# Shaping a nanobody against TusB

The surface this nanobody (VHH) covers is made of helices, β-strands and a short loop on TusB, a sulfurtransferase complex subunit from Gammaproteobacteria. All structures here are models, and every effect on binding is a computed estimate that has not been tested experimentally.

Target sequence: MTTLYLLNRRHTAGQLTDLLAAGDTVVLCGDAVQCWQQHWPRQVSVHVLSEDALARNLTAPATQAGIDYPELVQLCGSHARVIAW

Starting nanobody: DVQLQESGGGSVQAGGSLTLSCTASGLVSNILIMGWYRQAPGKERELIATIILEDMIYYKDSVQGRFIITRDNTGDNTKSTVTLQMNRLKPEDTAVYYCNTVRSDNGKQTWGQGTRVTVSS

Numbering runs sequentially along each chain rather than following an antibody scheme. Every mutation is in the nanobody, and each step is built on and compared with the current lead, initially the starting design.

## Step 1: L32→W and M56→E

L32 in CDR1 rests against target C76 and V82, while M56 in CDR2 meets target C29 and Y69. Is the variant with L32→W and M56→E predicted to bind more strongly than the current lead?

No, much more weakly, and the model cannot place it reliably. Extra bulk or a charge on a nonpolar surface could be responsible, but the two cannot be separated.

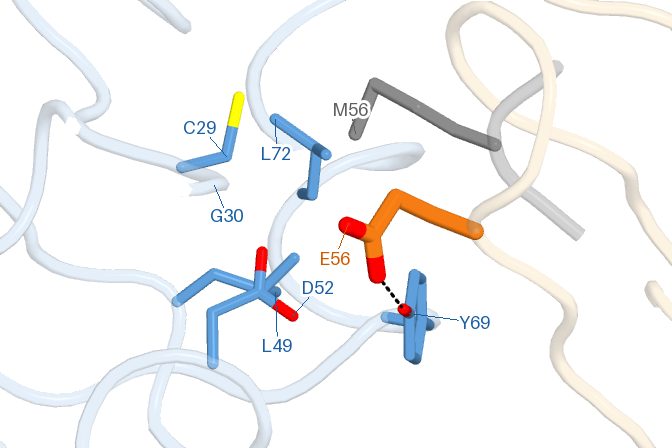
M56→E is shown near target C29, L49, D52 and Y69, with the old side chain gray, the new one orange and target residues blue. Here and below, any dashes link polar atoms that lie close in one sampled model; the discussion ignores those that don't recur across predictions.

## Step 2: I33→W and Y58→V

I33 in CDR1 touches target V73 and C76, and Y58 in CDR2 lies against target Y69 and P70. Where should the variant with I33→W and Y58→V rank in predicted binding?

Far below the current lead, with no dependable binding mode. One side chain grows and the other loses its ring, and either might spoil the fit.

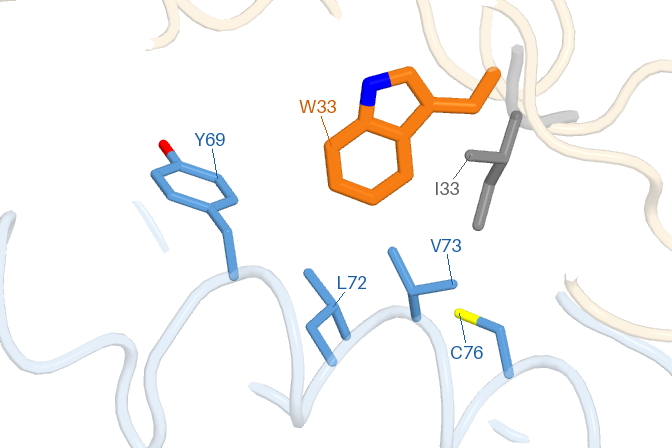
I33→W is shown with target Y69, L72, V73 and C76.

## Step 3: I33→M

Does I33→M alone, at that contact with target V73 and C76, leave the modeled target more firmly bound?

No, less firmly, and the binder's position becomes uncertain. Methionine is also nonpolar, so this helix may prefer isoleucine's compact, branched shape.

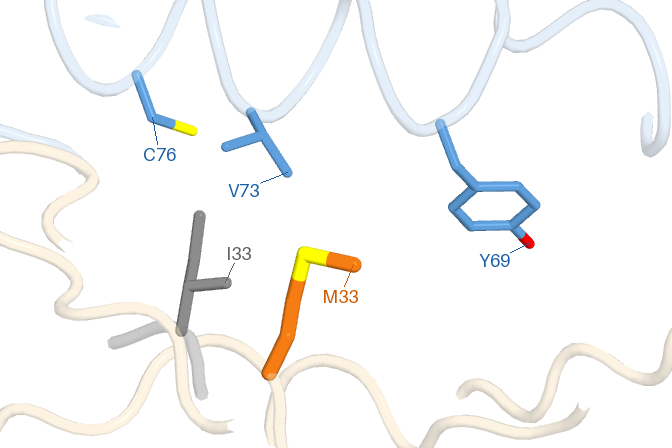
I33→M is shown with target Y69, V73 and C76.

## Step 4: N106→D

N106 in CDR3 forms a backbone-to-backbone hydrogen bond with target A80. Would you expect N106→D to enhance affinity, reduce it or be neutral?

It reduces predicted affinity, and no trustworthy complex emerges. Aspartate adds a negative charge but offers the same backbone atoms, so the original contact does not explain the loss.

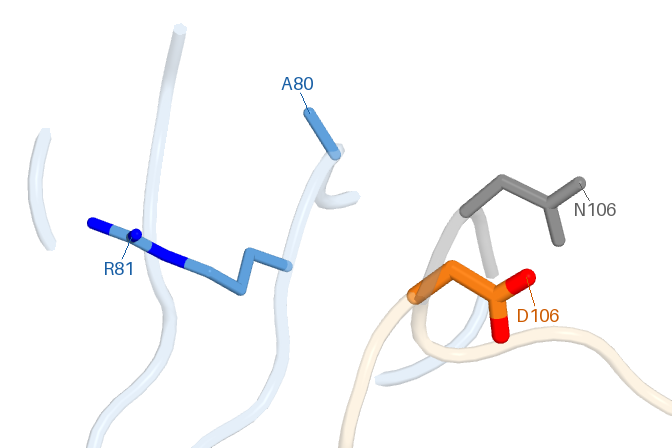
N106→D is shown with target A80 and R81.

## Step 5: V102→F

V102 in CDR3 only grazes target V73 and G77. Is V102→F likely to strengthen binding?

Yes, the predicted gain is large, and this variant becomes the current lead. F102 settles against target C76, G77 and V82, and binder S104 gains side contact with V82. Because G77 has no side chain, it probably leaves room for a flat ring to cover surface that valine hardly reaches.

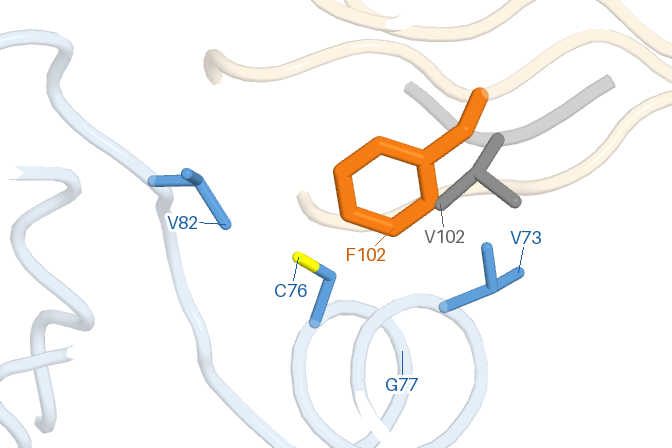
V102→F is shown with target V73, C76, G77 and V82.

## Step 6: F102→W

F102 now spans target C76, G77 and V82. Does F102→W make a stronger predicted binder?

No, a much weaker one. W102 keeps G77 but loses C76 and V82, suggesting that the larger ring system cannot sit in the same space.

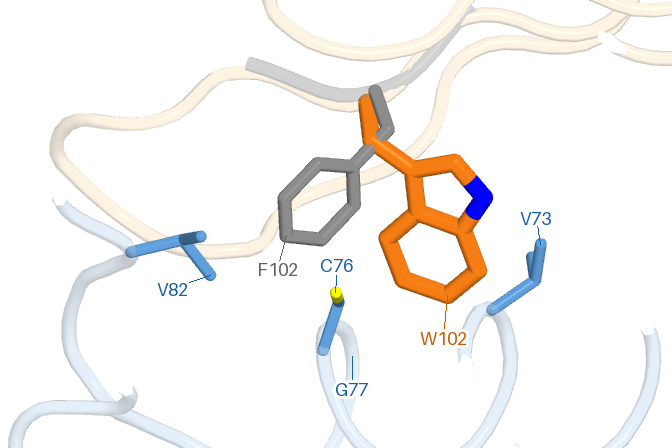
F102→W is shown with target V73, C76, G77 and V82.

## Step 7: G107→K

G107 in CDR3 brushes target G77, H79 and A80. How should G107→K rank against the current lead in modeled binding?

Far below it. K107 contacts H79 and A80 and hydrogen-bonds to the H79 backbone, and binder L32 reaches target L6, but binder S104 no longer nestles against target V82. The loop may need glycine's small size or flexibility more than it needs added contacts.

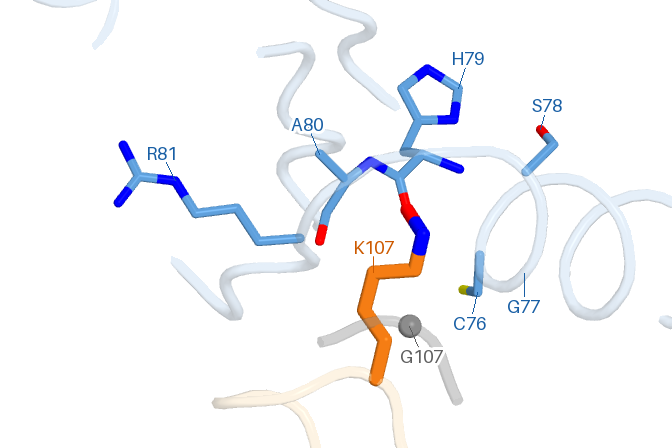
G107→K is shown with target G77, H79, A80 and R81.

## Step 8: F102→Y

F102→Y adds a hydroxyl to the ring lying over target C76, G77 and V82. Is the target expected to be held more firmly?

No, less firmly in the model. Y102 retains only G77, and binder S104 loses its packing against V82. Accommodating the hydroxyl probably displaces the ring, so, as with tryptophan, being aromatic is not enough.

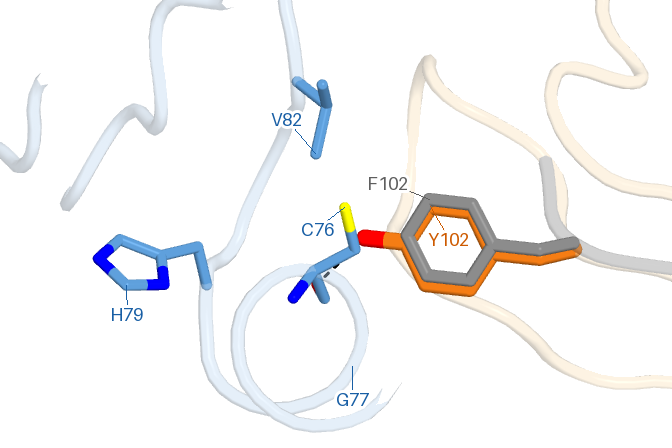
F102→Y is shown with target C76, G77, H79 and V82.

## Step 9: Y58→I

Y58 leans on target Y69 and P70. Would you class Y58→I as affinity-enhancing, affinity-reducing or neutral?

It is predicted to be strongly affinity-reducing, and its placement is unresolved. Aromatic rings pair well with tyrosine and proline, and isoleucine may lack the broad face needed here.

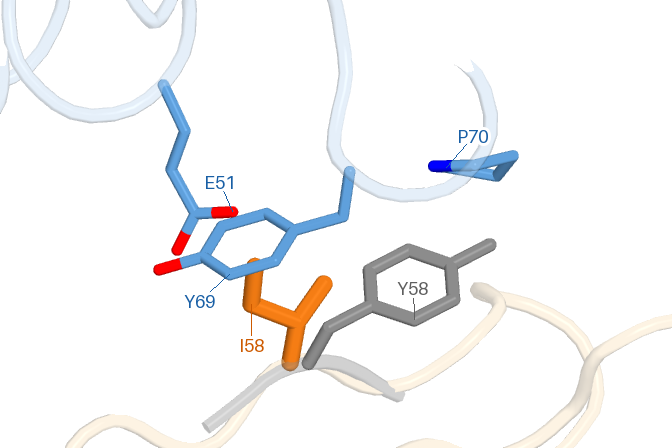
Y58→I is laid onto the earlier design's pose, beside target E51, Y69 and P70.

## Step 10: L53→V and G107→K

L53 in CDR2 reaches target L6 and A84, while G107 skims target G77, H79 and A80. Are L53→V and G107→K together likely to strengthen binding?

No, they are predicted to weaken it greatly, leaving no convincing complex. Valine may fall short of the target's strands, but G107→K already does badly alone, so the effect of L53→V is unknown.

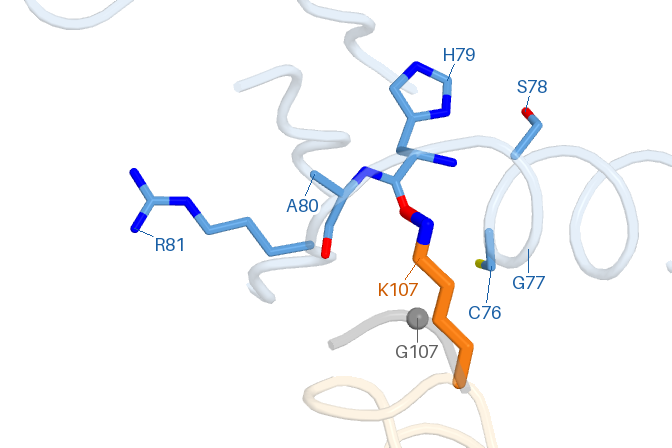
G107→K is shown with target G77, H79, A80 and R81.

## Step 11: I57→H and S104→H

I57 in CDR2 has only a glancing contact with target Y69. S104 in CDR3 sits against target V82, and their backbones share a hydrogen bond. Do I57→H and S104→H give a stronger predicted binder?

No, a far weaker one that the model cannot dock with assurance. Histidine might crowd the backbone pairing at 104, although the mutation at 57 could also contribute.

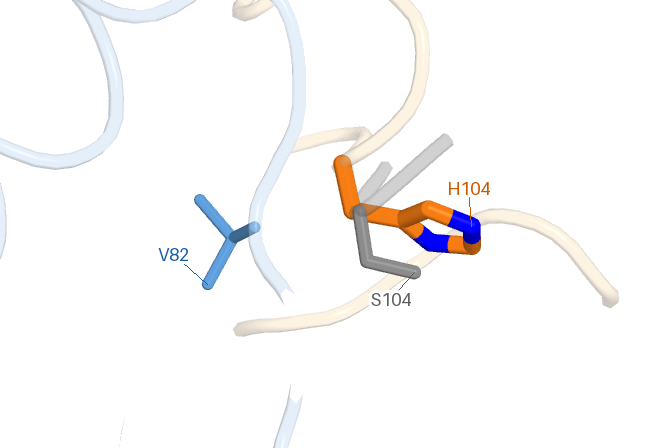
S104→H is shown with target V82.

## Step 12: I57→Q and Y58→R

I57 lies at the edge of target Y69, and Y58 covers Y69 and P70. Where does predicted binding fall with I57→Q and Y58→R?

Far below the current lead, with the binding mode in doubt. Arginine could in principle pair with nearby target E51, but losing the ring may matter more. Neither mutation is tested alone.

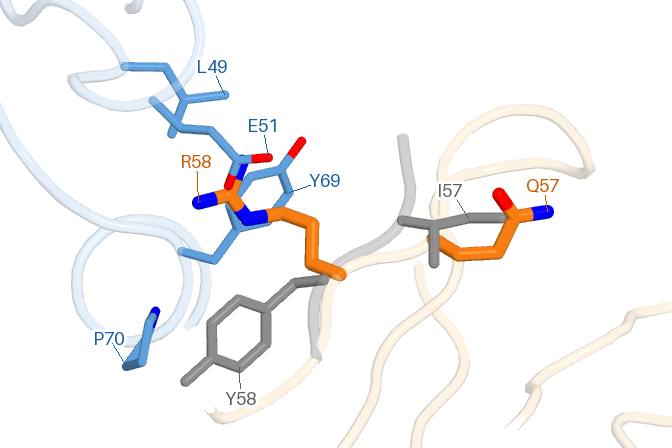
Y58→R and I57→Q are laid onto the earlier design's pose, beside target L49, E51, Y69 and P70.

## Step 13: I33→W and S104→T

In the current lead, I33 contacts target C76, while S104 touches target V82 and bonds to its backbone. Do I33→W and S104→T tighten the modeled grip?

No, they loosen it greatly. W33 touches V73 and C76, and T104 keeps the backbone bond but not the packing. Binder L32 gains target L6, while binder I52 loses target L72 and binder L53 loses L6. Added bulk at either site may shift the nanobody and pull CDR2 away.

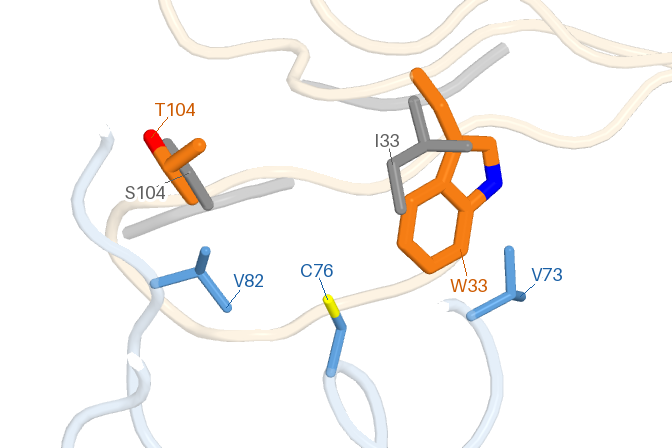
S104→T and I33→W are shown with target V73, C76 and V82.

## Step 14: Y58→M

Y58→M puts a flexible chain where the ring meets target Y69 and P70. Is it expected to enhance affinity, reduce it or be neutral?

Predicted affinity drops sharply, and no reliable arrangement is found. Together with the isoleucine result, this suggests that nonpolar character alone cannot replace the ring.

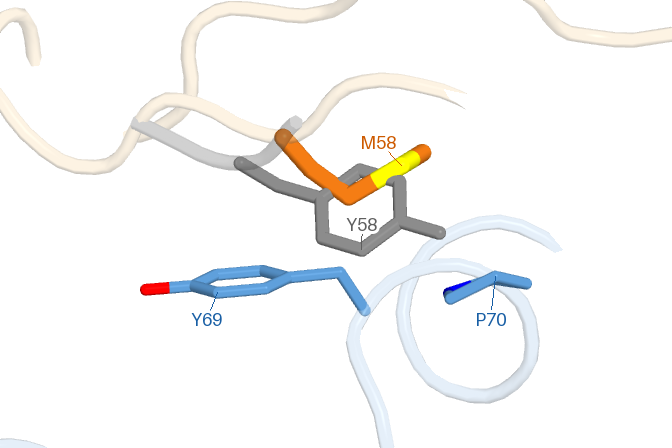
Y58→M is shown with target Y69 and P70.

## Step 15: S104→G

S104→G removes the side chain from the residue that touches target V82 and hydrogen-bonds to its backbone. Is this likely to strengthen binding?

Yes, predicted binding improves, and the variant becomes the current lead. G104 gives up the packing but keeps the hydrogen bond. Glycine may let the loop meet the strand with less strain, which fits the poor showing of variants carrying histidine or threonine here.

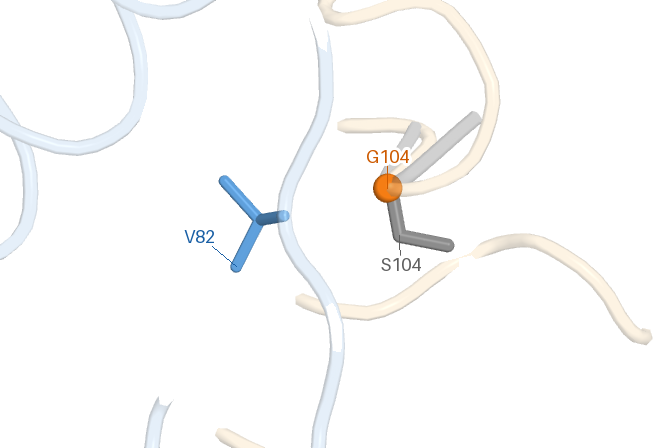
S104→G is shown with target V82.

## Step 16: Y58→W and Q109→N

Y58 still rests on target Y69 and P70, whereas Q109 in CDR3 has no lasting contact with TusB. Is the variant with Y58→W and Q109→N a stronger predicted binder?

Yes, and both mutations pass into the current lead. W58 keeps Y69 and P70, N109 forms no stable contact, and binder framework residue L47 gains target V73. A broader aromatic face is a plausible cause, but neither mutation is isolated.

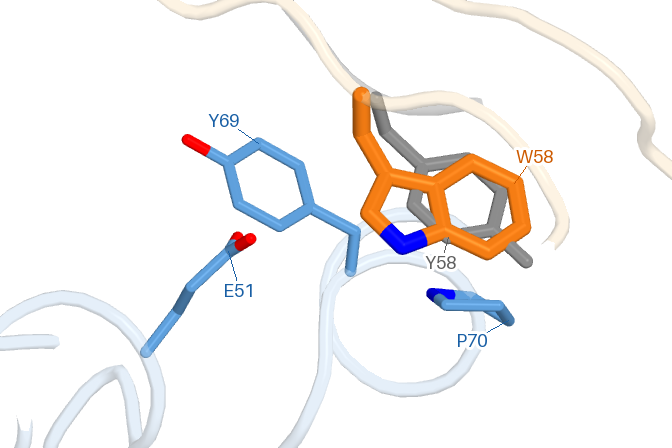
Y58→W is shown with target E51, Y69 and P70.

## Step 17: L32→W

L32 in CDR1 now contacts target V82. How should L32→W alone rank in predicted binding?

Far below the current lead. W32 stays against V82 and even adds a hydrogen bond to its backbone, so the contacts do not account for the drop. Crowding is one possibility.

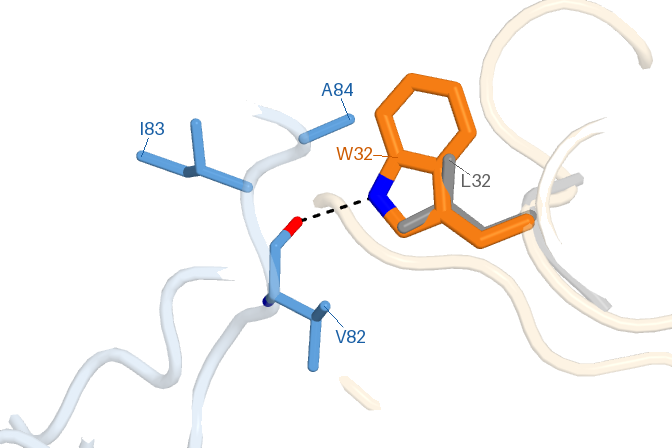
L32→W is shown with target V82, I83 and A84.

## The resulting design

The best design is the one from step 16, carrying Y58→W, V102→F, S104→G and Q109→N. Its interface is modeled with confidence, and it is predicted to bind far better than the starting nanobody.

Final sequence: DVQLQESGGGSVQAGGSLTLSCTASGLVSNILIMGWYRQAPGKERELIATIILEDMIWYKDSVQGRFIITRDNTGDNTKSTVTLQMNRLKPEDTAVYYCNTFRGDNGKNTWGQGTRVTVSS

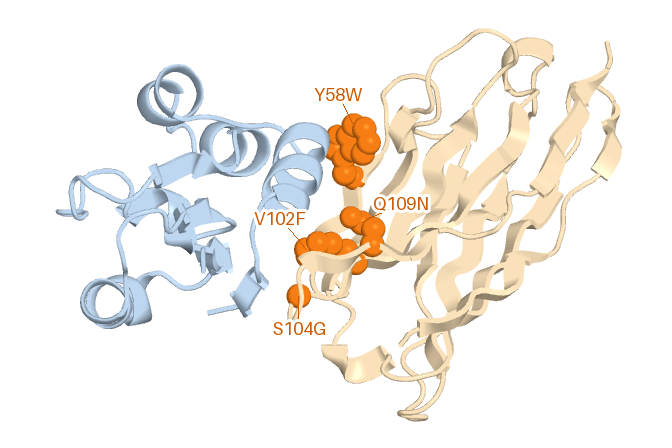
The whole final complex has the target in pale blue, the binder in pale orange and the side chains that differ from the start as orange spheres.

## What TusB wants from a binder

The predictions favor close-fitting nonpolar side chains over the target's helices. Binder position 58 does best with an aromatic ring, tyrosine or tryptophan, against target Y69 and P70. Position 102 favors phenylalanine across target C76, G77 and V82.

Around these rings, the best model keeps its original nonpolar residues. Binder L32 meets target V82, I33 meets C76, L47 meets P70 and V73, I52 meets Y69 and L72, L53 meets L6 and A84, and M56 meets C29 and Y69. Most are not varied alone, so they may not be optimal.

Along the target's strand and loop, the predictions favor glycine in CDR3, with binder G104 and G107 forming backbone hydrogen bonds to target V82 and A80, respectively.

They argue against tryptophan at binder position 32, methionine at 33, non-aromatic residues at 58, tyrosine or tryptophan at 102, aspartate at 106 and lysine at 107. On this surface, a snug fit appears to count for more than extra bulk or an added side-chain hydrogen bond.